Q: The target is an alpha/beta fold hydrolase from Actinomycetes, possibly one domain of it: MPKIGRFKNEASKQAYESIYRELEGTWPVPSTQLDVPTSFGTTHVRRSGTGTETPIVLLHAVGANCLQWHIVIEDLCRDRVVYALDTIGTAGRSVQTAPLTGESDFATWVGEVLNELGVDRVHLVGYSHGAWHAVLVSCA

The starting binder is a nanobody: QVQLVESGGGLVQAGGSLRLSCAASGSIVSDYIMGWYRQAPGKQRELVAAIGRGRFTNYADSVKGRFTLSRDNAKNTVYLQMNSLKPEDTAVYYCNVHWHVDYWGQGTQVTVSS

This is the structural model for those sequences.
Amino acid sequence: MPKIGRFKNEASKQAYESIYRELEGTWPVPSTQLDVPTSFGTTHVRRSGTGTETPIVLLHAVGANCLQWHIVIEDLCRDRVVYALDTIGTAGRSVQTAPLTGESDFATWVGEVLNELGVDRVHLVGYSHGAWHAVLVSCA
Amino acid sequence: QVQLVESGGGLVQAGGSLRLSCAASGSIVSDYIMGWYRQAPGKQRELVAAIGRGRFTNYADSVKGRFTLSRDNAKNTVYLQMNSLKPEDTAVYYCNVHWHVDYWGQGTQVTVSS
């Protein structure tokens, strides 16, 4: 079987989950959590905001999780829904169940998440090549 | 508003089977995520299985191969077939529907005796 991201052992998993909970307490606005099924596994998504402007989907930097956005989320979700994702295959609450290799699989995974969220347009914000990027994506 | 009606819980001996059902009513359209979570005493609620709008189904590692989630969109109902039950499957099982917001059932007790 191709490799799937996993913690080294239960102790490492528990330590990370403890830190995750501490960071979760810093989230400055009401939020709900979703477990979104995809062909690569379940993607954990934190949804904030209730406005009607084009939603934002946030992809965290390598080595982080969706809670890195705690500093900016209050500003971003003032007039719109913001979805912060735990990238599948990395540490966080997403659970990978199939290999994800290369940019093609990553794009497929993102597309599956957007489809499951039921949005028709989003600002997709991600980190690539040492910089943050924002792209308007139509999901129809 | 959406209302969720869970059924099918109960007491069963280890190795036995149960089938849970969750019927959603109210103003739901057909494009929603449904699933089952469970919570044992003193533990956090954990995902058991979920099925998405795109028909992807994901299972917790602890139930994979033993539990099967299926969905009847015409009835807005999901079913969780639980086979080869173990005492560690004992928990309150909650149906969840995500459509704009989260909706939760009241829970149904599953008790697996050794």
């Amino acid at each position: 079987m191709p490799k799937i991201g996993r913690f080294k052992n239960e102790a490492s998993k528990q330590a990370y989950e403890s830190i995750y909970r501490e960071l979760e307490g810093t989230w400055p606005v009401p939020s709900t959590q979703l477990d979104v099924p995809t062909s690569f596994g379940t993607t954990h998504v934190r949804r904030s905001g209730t406005g009607t402007e084009t939603p934002i989907v946030l992809l965290h930097a390598v080595g982080a999780n969706c809670l890195q956005w705690h500093i900016v989320i209050e500003d971003l979700c003032r007039d719109r829904v913001v979805y912060a994702l735990d990238t599948i295959g990395t540490a966080g609450r997403s659970v990978q169940t199939a290999p994800l290799t290369g940019e093609s699989d990553f794009a497929t995974w993102v597309g599956e998440v957007l489809n499951e969220l039921g949005v028709d347009r989003v600002h997709l914000v991600g980190y690539s090549h040492g910089a943050w990027h924002a792209v308007l994506v139509s999901c129809a | 508003q959406v209302q969720l009606v869970e059924s099918g819980g109960g007491l069963v001996q280890a190795g036995g089977s149960l089938r849970l059902s969750c019927a959603a009513s109210g103003s739901i359209v057909s494009d929603y995520i449904m699933g089952w979570y469970r919570q044992a005493p003193g533990k956090q609620r954990e995902l058991v299985a979920a099925i998405g709008r795109g028909r992807f189904t994901n299972y917790a590692d602890s139930v994979k191969g033993r539990f099967t989630l299926s969905r009847d969109n015409a009835k807005n109902t999901v079913y969780l077939q639980m086979n080869s039950l173990k005492p560690e499957d004992t928990a309150v099982y909650y149906c969840n529907v995500h459509w704009h917001v989260d909706y939760w059932g009241q829970g149904t007790q599953v008790t697996v005796s050794s």

How does it sit?

A: All structures and binding changes here are computed predictions, not laboratory measurements. Numbering is sequential along each chain. The nanobody lies across the target strand around Leu34 to Thr38. In its CDR2 loop, Phe56 and Asn58 rest against target Pro37, while Arg53 and Gly54 meet target Glu116 on a helix. CDR3 reaches target Leu34 and Arg47.

Q: What do the binder substitutions Gly54Ser in CDR2 and Asp102Ser in CDR3 do?

A: They are predicted to strengthen binding, and this mutant becomes the parent sequence. Ser54 keeps glycine's backbone hydrogen bond to target Glu116, and its hydroxyl adds bonds to target Asn115 and Glu116. Position 102 only grazes the target either way, so Ser54 seems the likelier contributor.

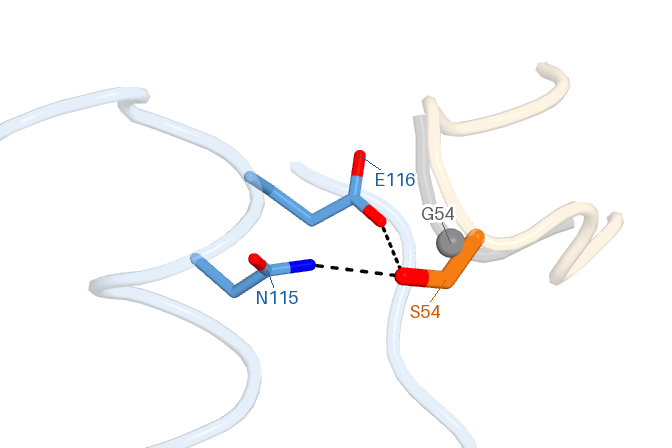
Gly54Ser beside target Asn115 and Glu116, with the old side chain gray, the new one orange and target residues blue. Throughout, dashed lines are the polar contacts of just the one model drawn; the text goes by what most predictions agree on, which may be fewer bonds.

Q: What about Ile33Tyr, Gly52Ser, Asn58His and Ser102Pro?

A: This mutant is predicted to bind far worse and has no reliable pose. In the parent sequence, Ile33 of CDR1 lies against target Val36, Pro37 and Glu116, while Asn58 hydrogen-bonds to target Thr38 and Thr42. Bulkier rings may not fit there.

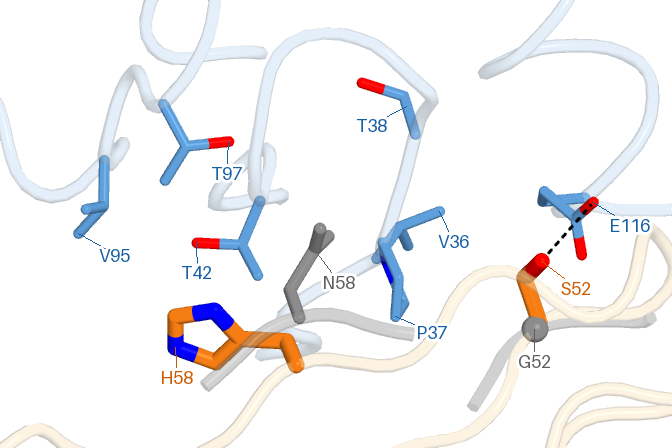
Asn58His and Gly52Ser near target Pro37, Thr38, Thr42 and Glu116.

Q: And Thr57Ile with His100Asp?

A: The pair is predicted to be tolerated, without gain, so the parent sequence stays. Position 57 in CDR2 makes no lasting contact. In CDR3, His100 brushes target Arg47, whereas Asp100 bonds to it through the binder's backbone.

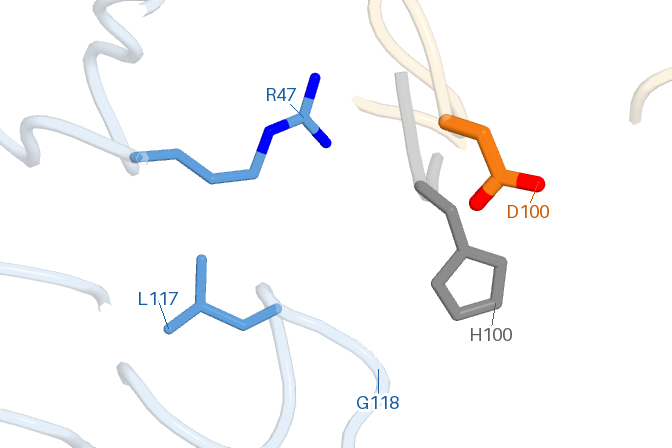
His100Asp with target Arg47, Leu117 and Gly118.

Q: Suppose His100Asp comes with Val29Ile instead?

A: Predicted binding is about unchanged, and neither is kept. Position 29 in CDR1 stays off the target. Asp100 merely skims target Arg47, as histidine does, and binder Asn58 gains packing against target Thr42.

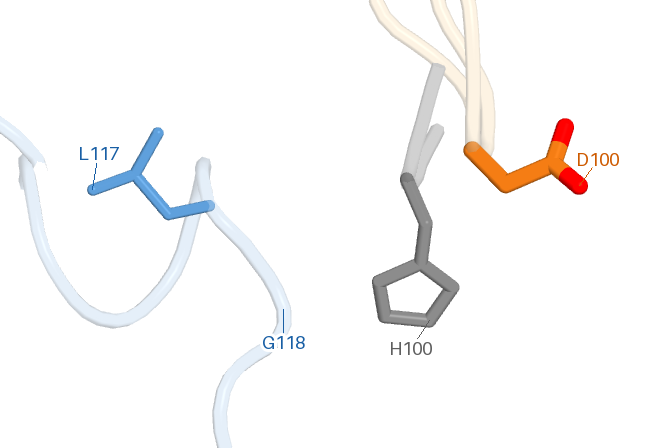
His100Asp with target Leu117 and Gly118.

Q: What do Gly52Lys, Ser54Thr, Phe56Tyr and Asn58Lys do?

A: They are predicted to be very damaging, with no trustworthy placement, and are dropped. Gly52 sits close to target Pro37 and Glu116, perhaps leaving no room for lysine, and Lys58 probably cannot reproduce asparagine's short-range bonds to target Thr38 and Thr42.

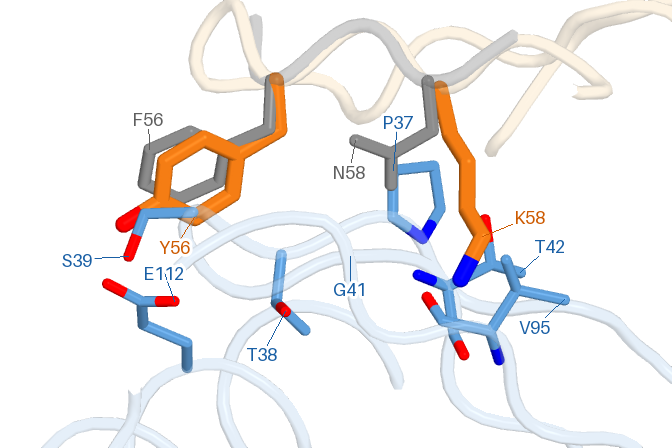
Asn58Lys and Phe56Tyr laid onto the earlier pose, near target Pro37, Thr38 and Thr42.

Q: How do Ser30Ile, Arg55Gly, His98Thr and His100Asp fare?

A: The modelled interaction gets stronger, and all four enter the parent sequence. In CDR3, Thr98 retains histidine's packing against target Leu34, and the Asp100 backbone bonds to target Thr32. Binder Ile33, Arg53 and Phe56 gain contacts with target Leu34, Gly118 and Glu116, respectively. Binder positions 30 and 55 have no stable contacts. The loops may settle differently, but no single substitution can take the credit.

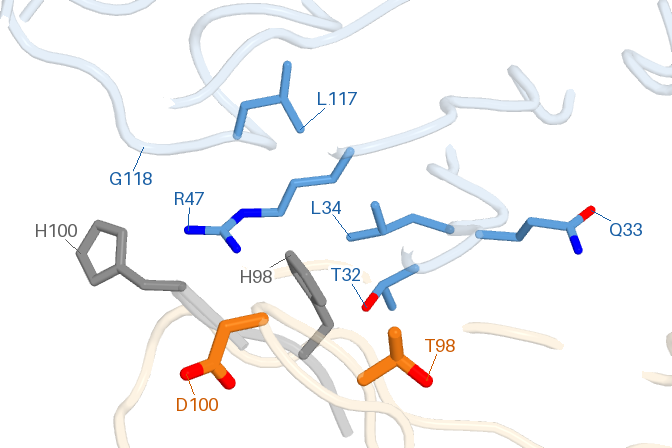
His98Thr and His100Asp with target Thr32, Leu34 and Arg47.

Q: What follows from Ser54Asn and Phe56Tyr?

A: They are predicted to weaken binding greatly, leaving no dependable pose, and neither is kept. In the parent sequence, Ser54 bonds to target Glu116, and Phe56 fits against target Pro37, Thr38, Ser39, Glu112 and Glu116. Both replacements are larger, so crowding is plausible.

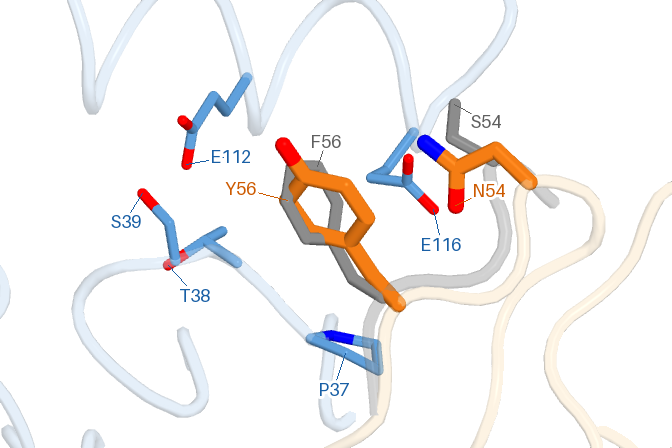
Phe56Tyr and Ser54Asn laid onto the earlier pose, near target Pro37, Glu112 and Glu116.

Q: What about Gly52Arg and Ser54His?

A: Predicted binding is far weaker, and the pose is uncertain. Arginine might seem to suit target Glu116, but both side chains are probably too large for this close approach.

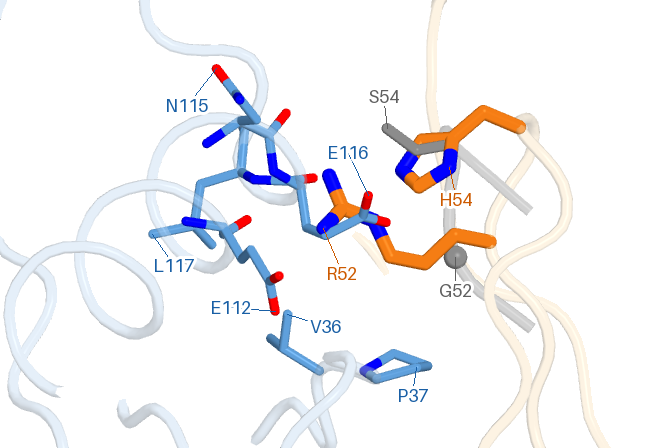
Gly52Arg and Ser54His laid onto the earlier pose, near target Pro37, Asn115 and Glu116.

Q: And Ser54Gly, Thr98Tyr, Asp100Asn and Ser102Asp?

A: The modelled interaction gets much weaker. Tyr98 and the Asn100 backbone bond to target Arg47, and Asp102 rests on target Thr32. However, the Ser54 hydroxyl's bond to target Glu116 and the backbone bond to target Thr32 disappear, along with the added packing of binder Ile33, Arg53 and Phe56. The new contacts apparently cannot compensate.

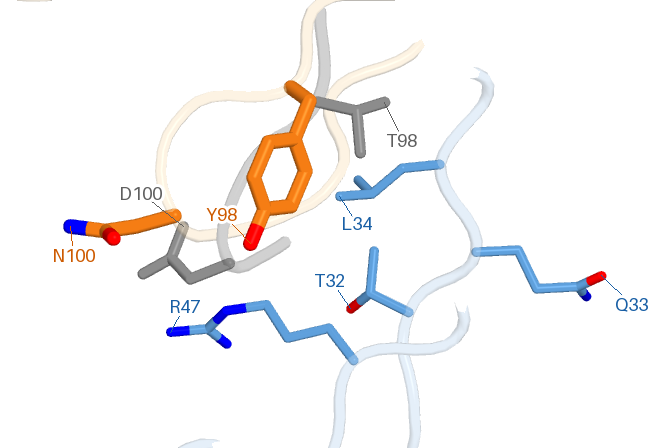
Thr98Tyr and Asp100Asn with target Thr32, Leu34 and Arg47.

Q: What of Ser54Gly, Thr98His, Asp100His and Ser102Asp?

A: Restoring these starting residues is predicted to weaken binding sharply. His98 still meets target Leu34, but the backbone at 100 switches from target Thr32 to Arg47. The same hydroxyl bond and packing are lost as in the previous mutant, suggesting that they matter.

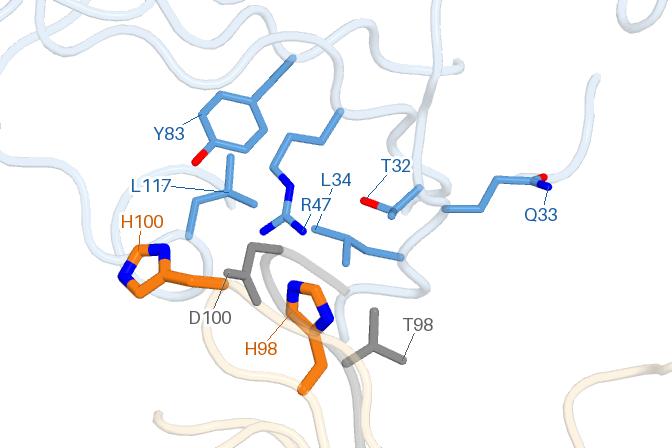
Thr98His and Asp100His with target Thr32, Leu34 and Arg47.

Q: How about Ala50Leu, Gly52Asn, Phe56Trp and Asn58Asp?

A: This mutant is predicted to bind much worse and cannot be placed reliably. Three residues near target Pro37 grow, and Asp58 lacks the amide that can donate a hydrogen bond to the target backbone. Both crowding and the lost donor could contribute.

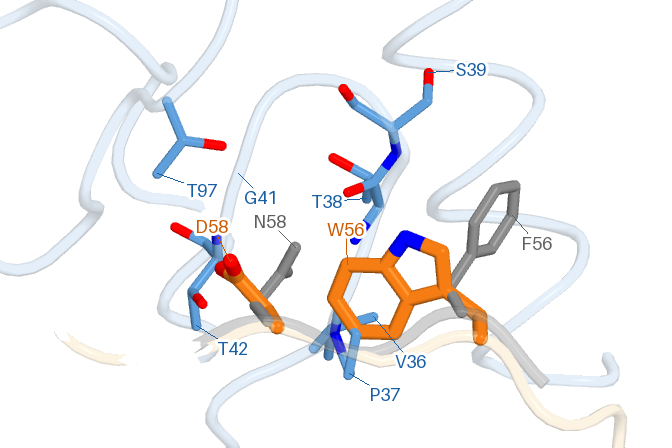
Phe56Trp and Asn58Asp laid onto the earlier pose, near target Pro37, Thr38 and Thr42.

Q: And Gly52Ser, Ser54Asp, Thr98Val and Asp100Phe?

A: Together they are predicted to be highly damaging, with no convincing pose. Asp54 would put a negative charge where serine bonds to target Glu116, so repulsion is one possible cause.

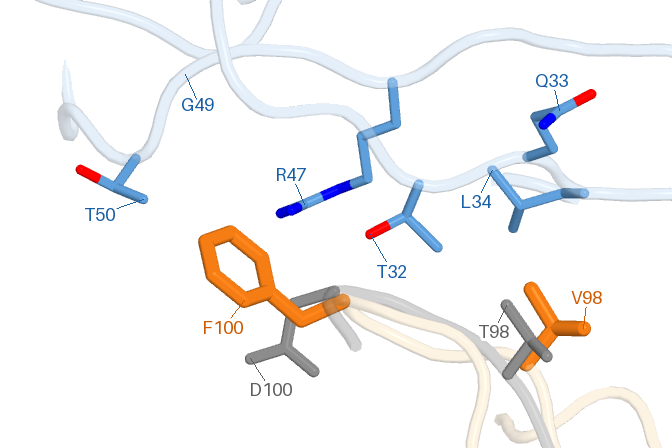
Asp100Phe and Thr98Val laid onto the earlier pose, near target Thr32, Leu34 and Arg47.

Q: What do Ile28Lys, Met34Val, Phe56Ala and Trp99Glu do?

A: They are predicted to be advantageous, and all join the parent sequence. Ala56 gives up the ring's broad packing, while position 99 trades contact with target Leu34 and Leu117 for a backbone bond to target Thr32. Binder Ile33 shifts from target Leu34 to Glu116, and Ala50 and Thr98 gain packing on target Pro37 and Thr32, respectively. Binder Arg53 and Asp100 lose their bonds to target Asn115 and Thr32, and binder positions 28 and 34 stay off the interface. The contacts do not clearly explain the gain, and it cannot be assigned to any one substitution.

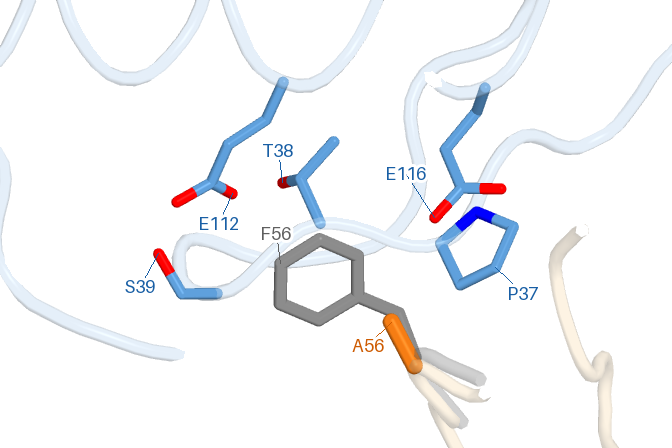
Phe56Ala with target Pro37, Thr38, Ser39, Glu112 and Glu116.

Q: What about Ser54Gly, Ala56Phe, Thr98Ser and Glu99Gly?

A: The mutant is predicted to bind worse. Phe56 recovers most of its packing, but the hydroxyl bond to target Glu116 goes. Ser98 and Gly99 let go of target Thr32 and only graze target Leu34, which may loosen CDR3.

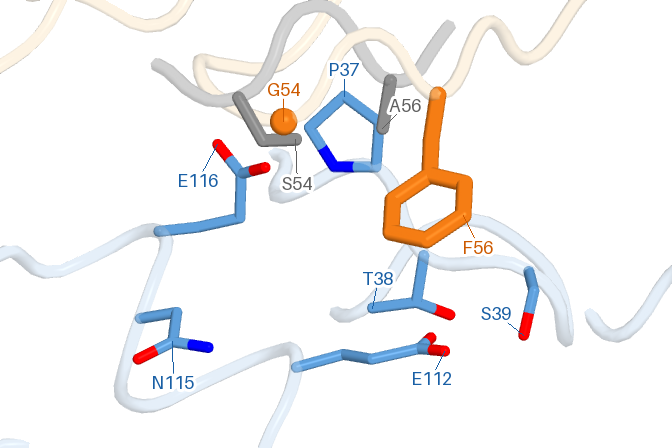
Ala56Phe and Ser54Gly with target Pro37, Glu112 and Glu116.

Q: And Ile33Val with Arg53His?

A: The modelled interaction becomes far weaker. The shorter Val33 loses isoleucine's packing against target Val36 and Glu116. His53 keeps contact with target Glu116 and adds a bond to its backbone, but binder Asp61 loses its salt bridge to target Arg6. Either substitution could be responsible.

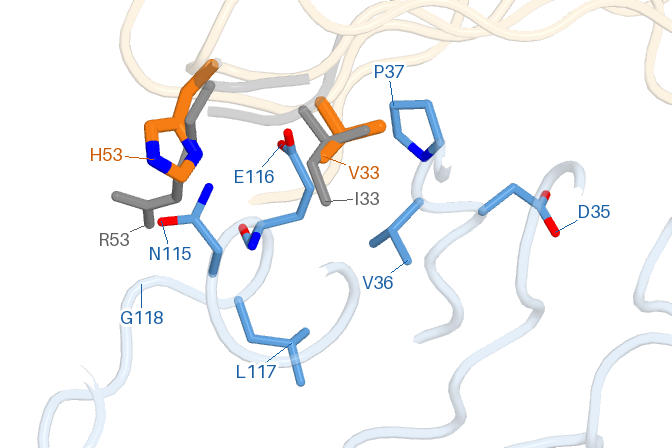
Arg53His and Ile33Val with target Val36, Pro37 and Glu116.

Q: How do Gly52Pro and Ser54Arg fare?

A: They are predicted to weaken binding severely, and no reliable pose emerges. Proline may distort the loop, while arginine replaces the small hydroxyl that bonds to target Glu116.

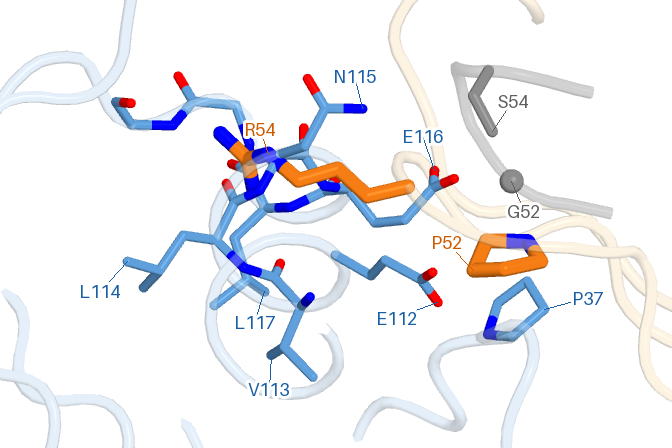
Ser54Arg and Gly52Pro laid onto the earlier pose, near target Pro37, Asn115 and Glu116.

Q: Which design is best overall?

A: The mutant that adds Ile28Lys, Met34Val, Phe56Ala and Trp99Glu to Ser30Ile, Gly54Ser, Arg55Gly, His98Thr, His100Asp and Asp102Ser. It has a confidently modelled interface and is predicted to bind far better than the start: QVQLVESGGGLVQAGGSLRLSCAASGSKVIDYIVGWYRQAPGKQRELVAAIGRSGATNYADSVKGRFTLSRDNAKNTVYLQMNSLKPEDTAVYYCNVTEDVSYWGQGTQVTVSS

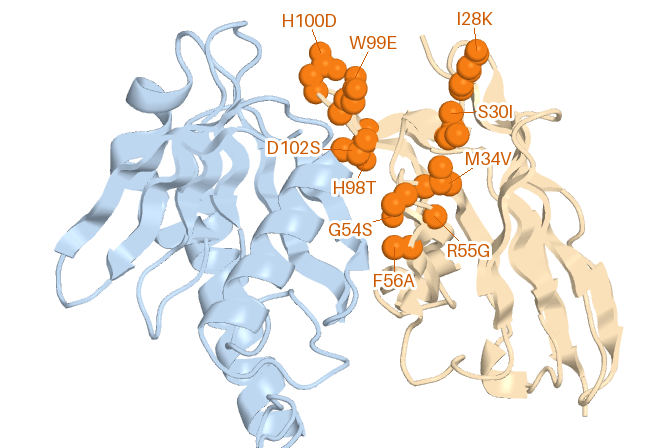
The final complex, with the target pale blue, the binder pale orange and changed side chains as orange spheres.

Q: What does this target want from a binder?

A: The predictions favor a compact CDR2: Ala50 against target Pro37, glycine at 52, Arg53 and a small hydroxyl at 54 engaging target Glu116, and the Asn58 amide bonding to target Thr38 and Thr42. They also favor hydrophobic Ile33 against target Val36, Thr98 against target Thr32 and Leu34, and a CDR3 backbone bond to target Thr32. Framework Tyr37, Gln44 and Asp61 supply polar partners for target Asp35, Arg21 and Arg6. Position 56 needs no ring. Mutants that replace Gly52 or Asn58, or enlarge Ser54, are all predicted to bind far worse, so those changes look best avoided, although each appears only alongside others.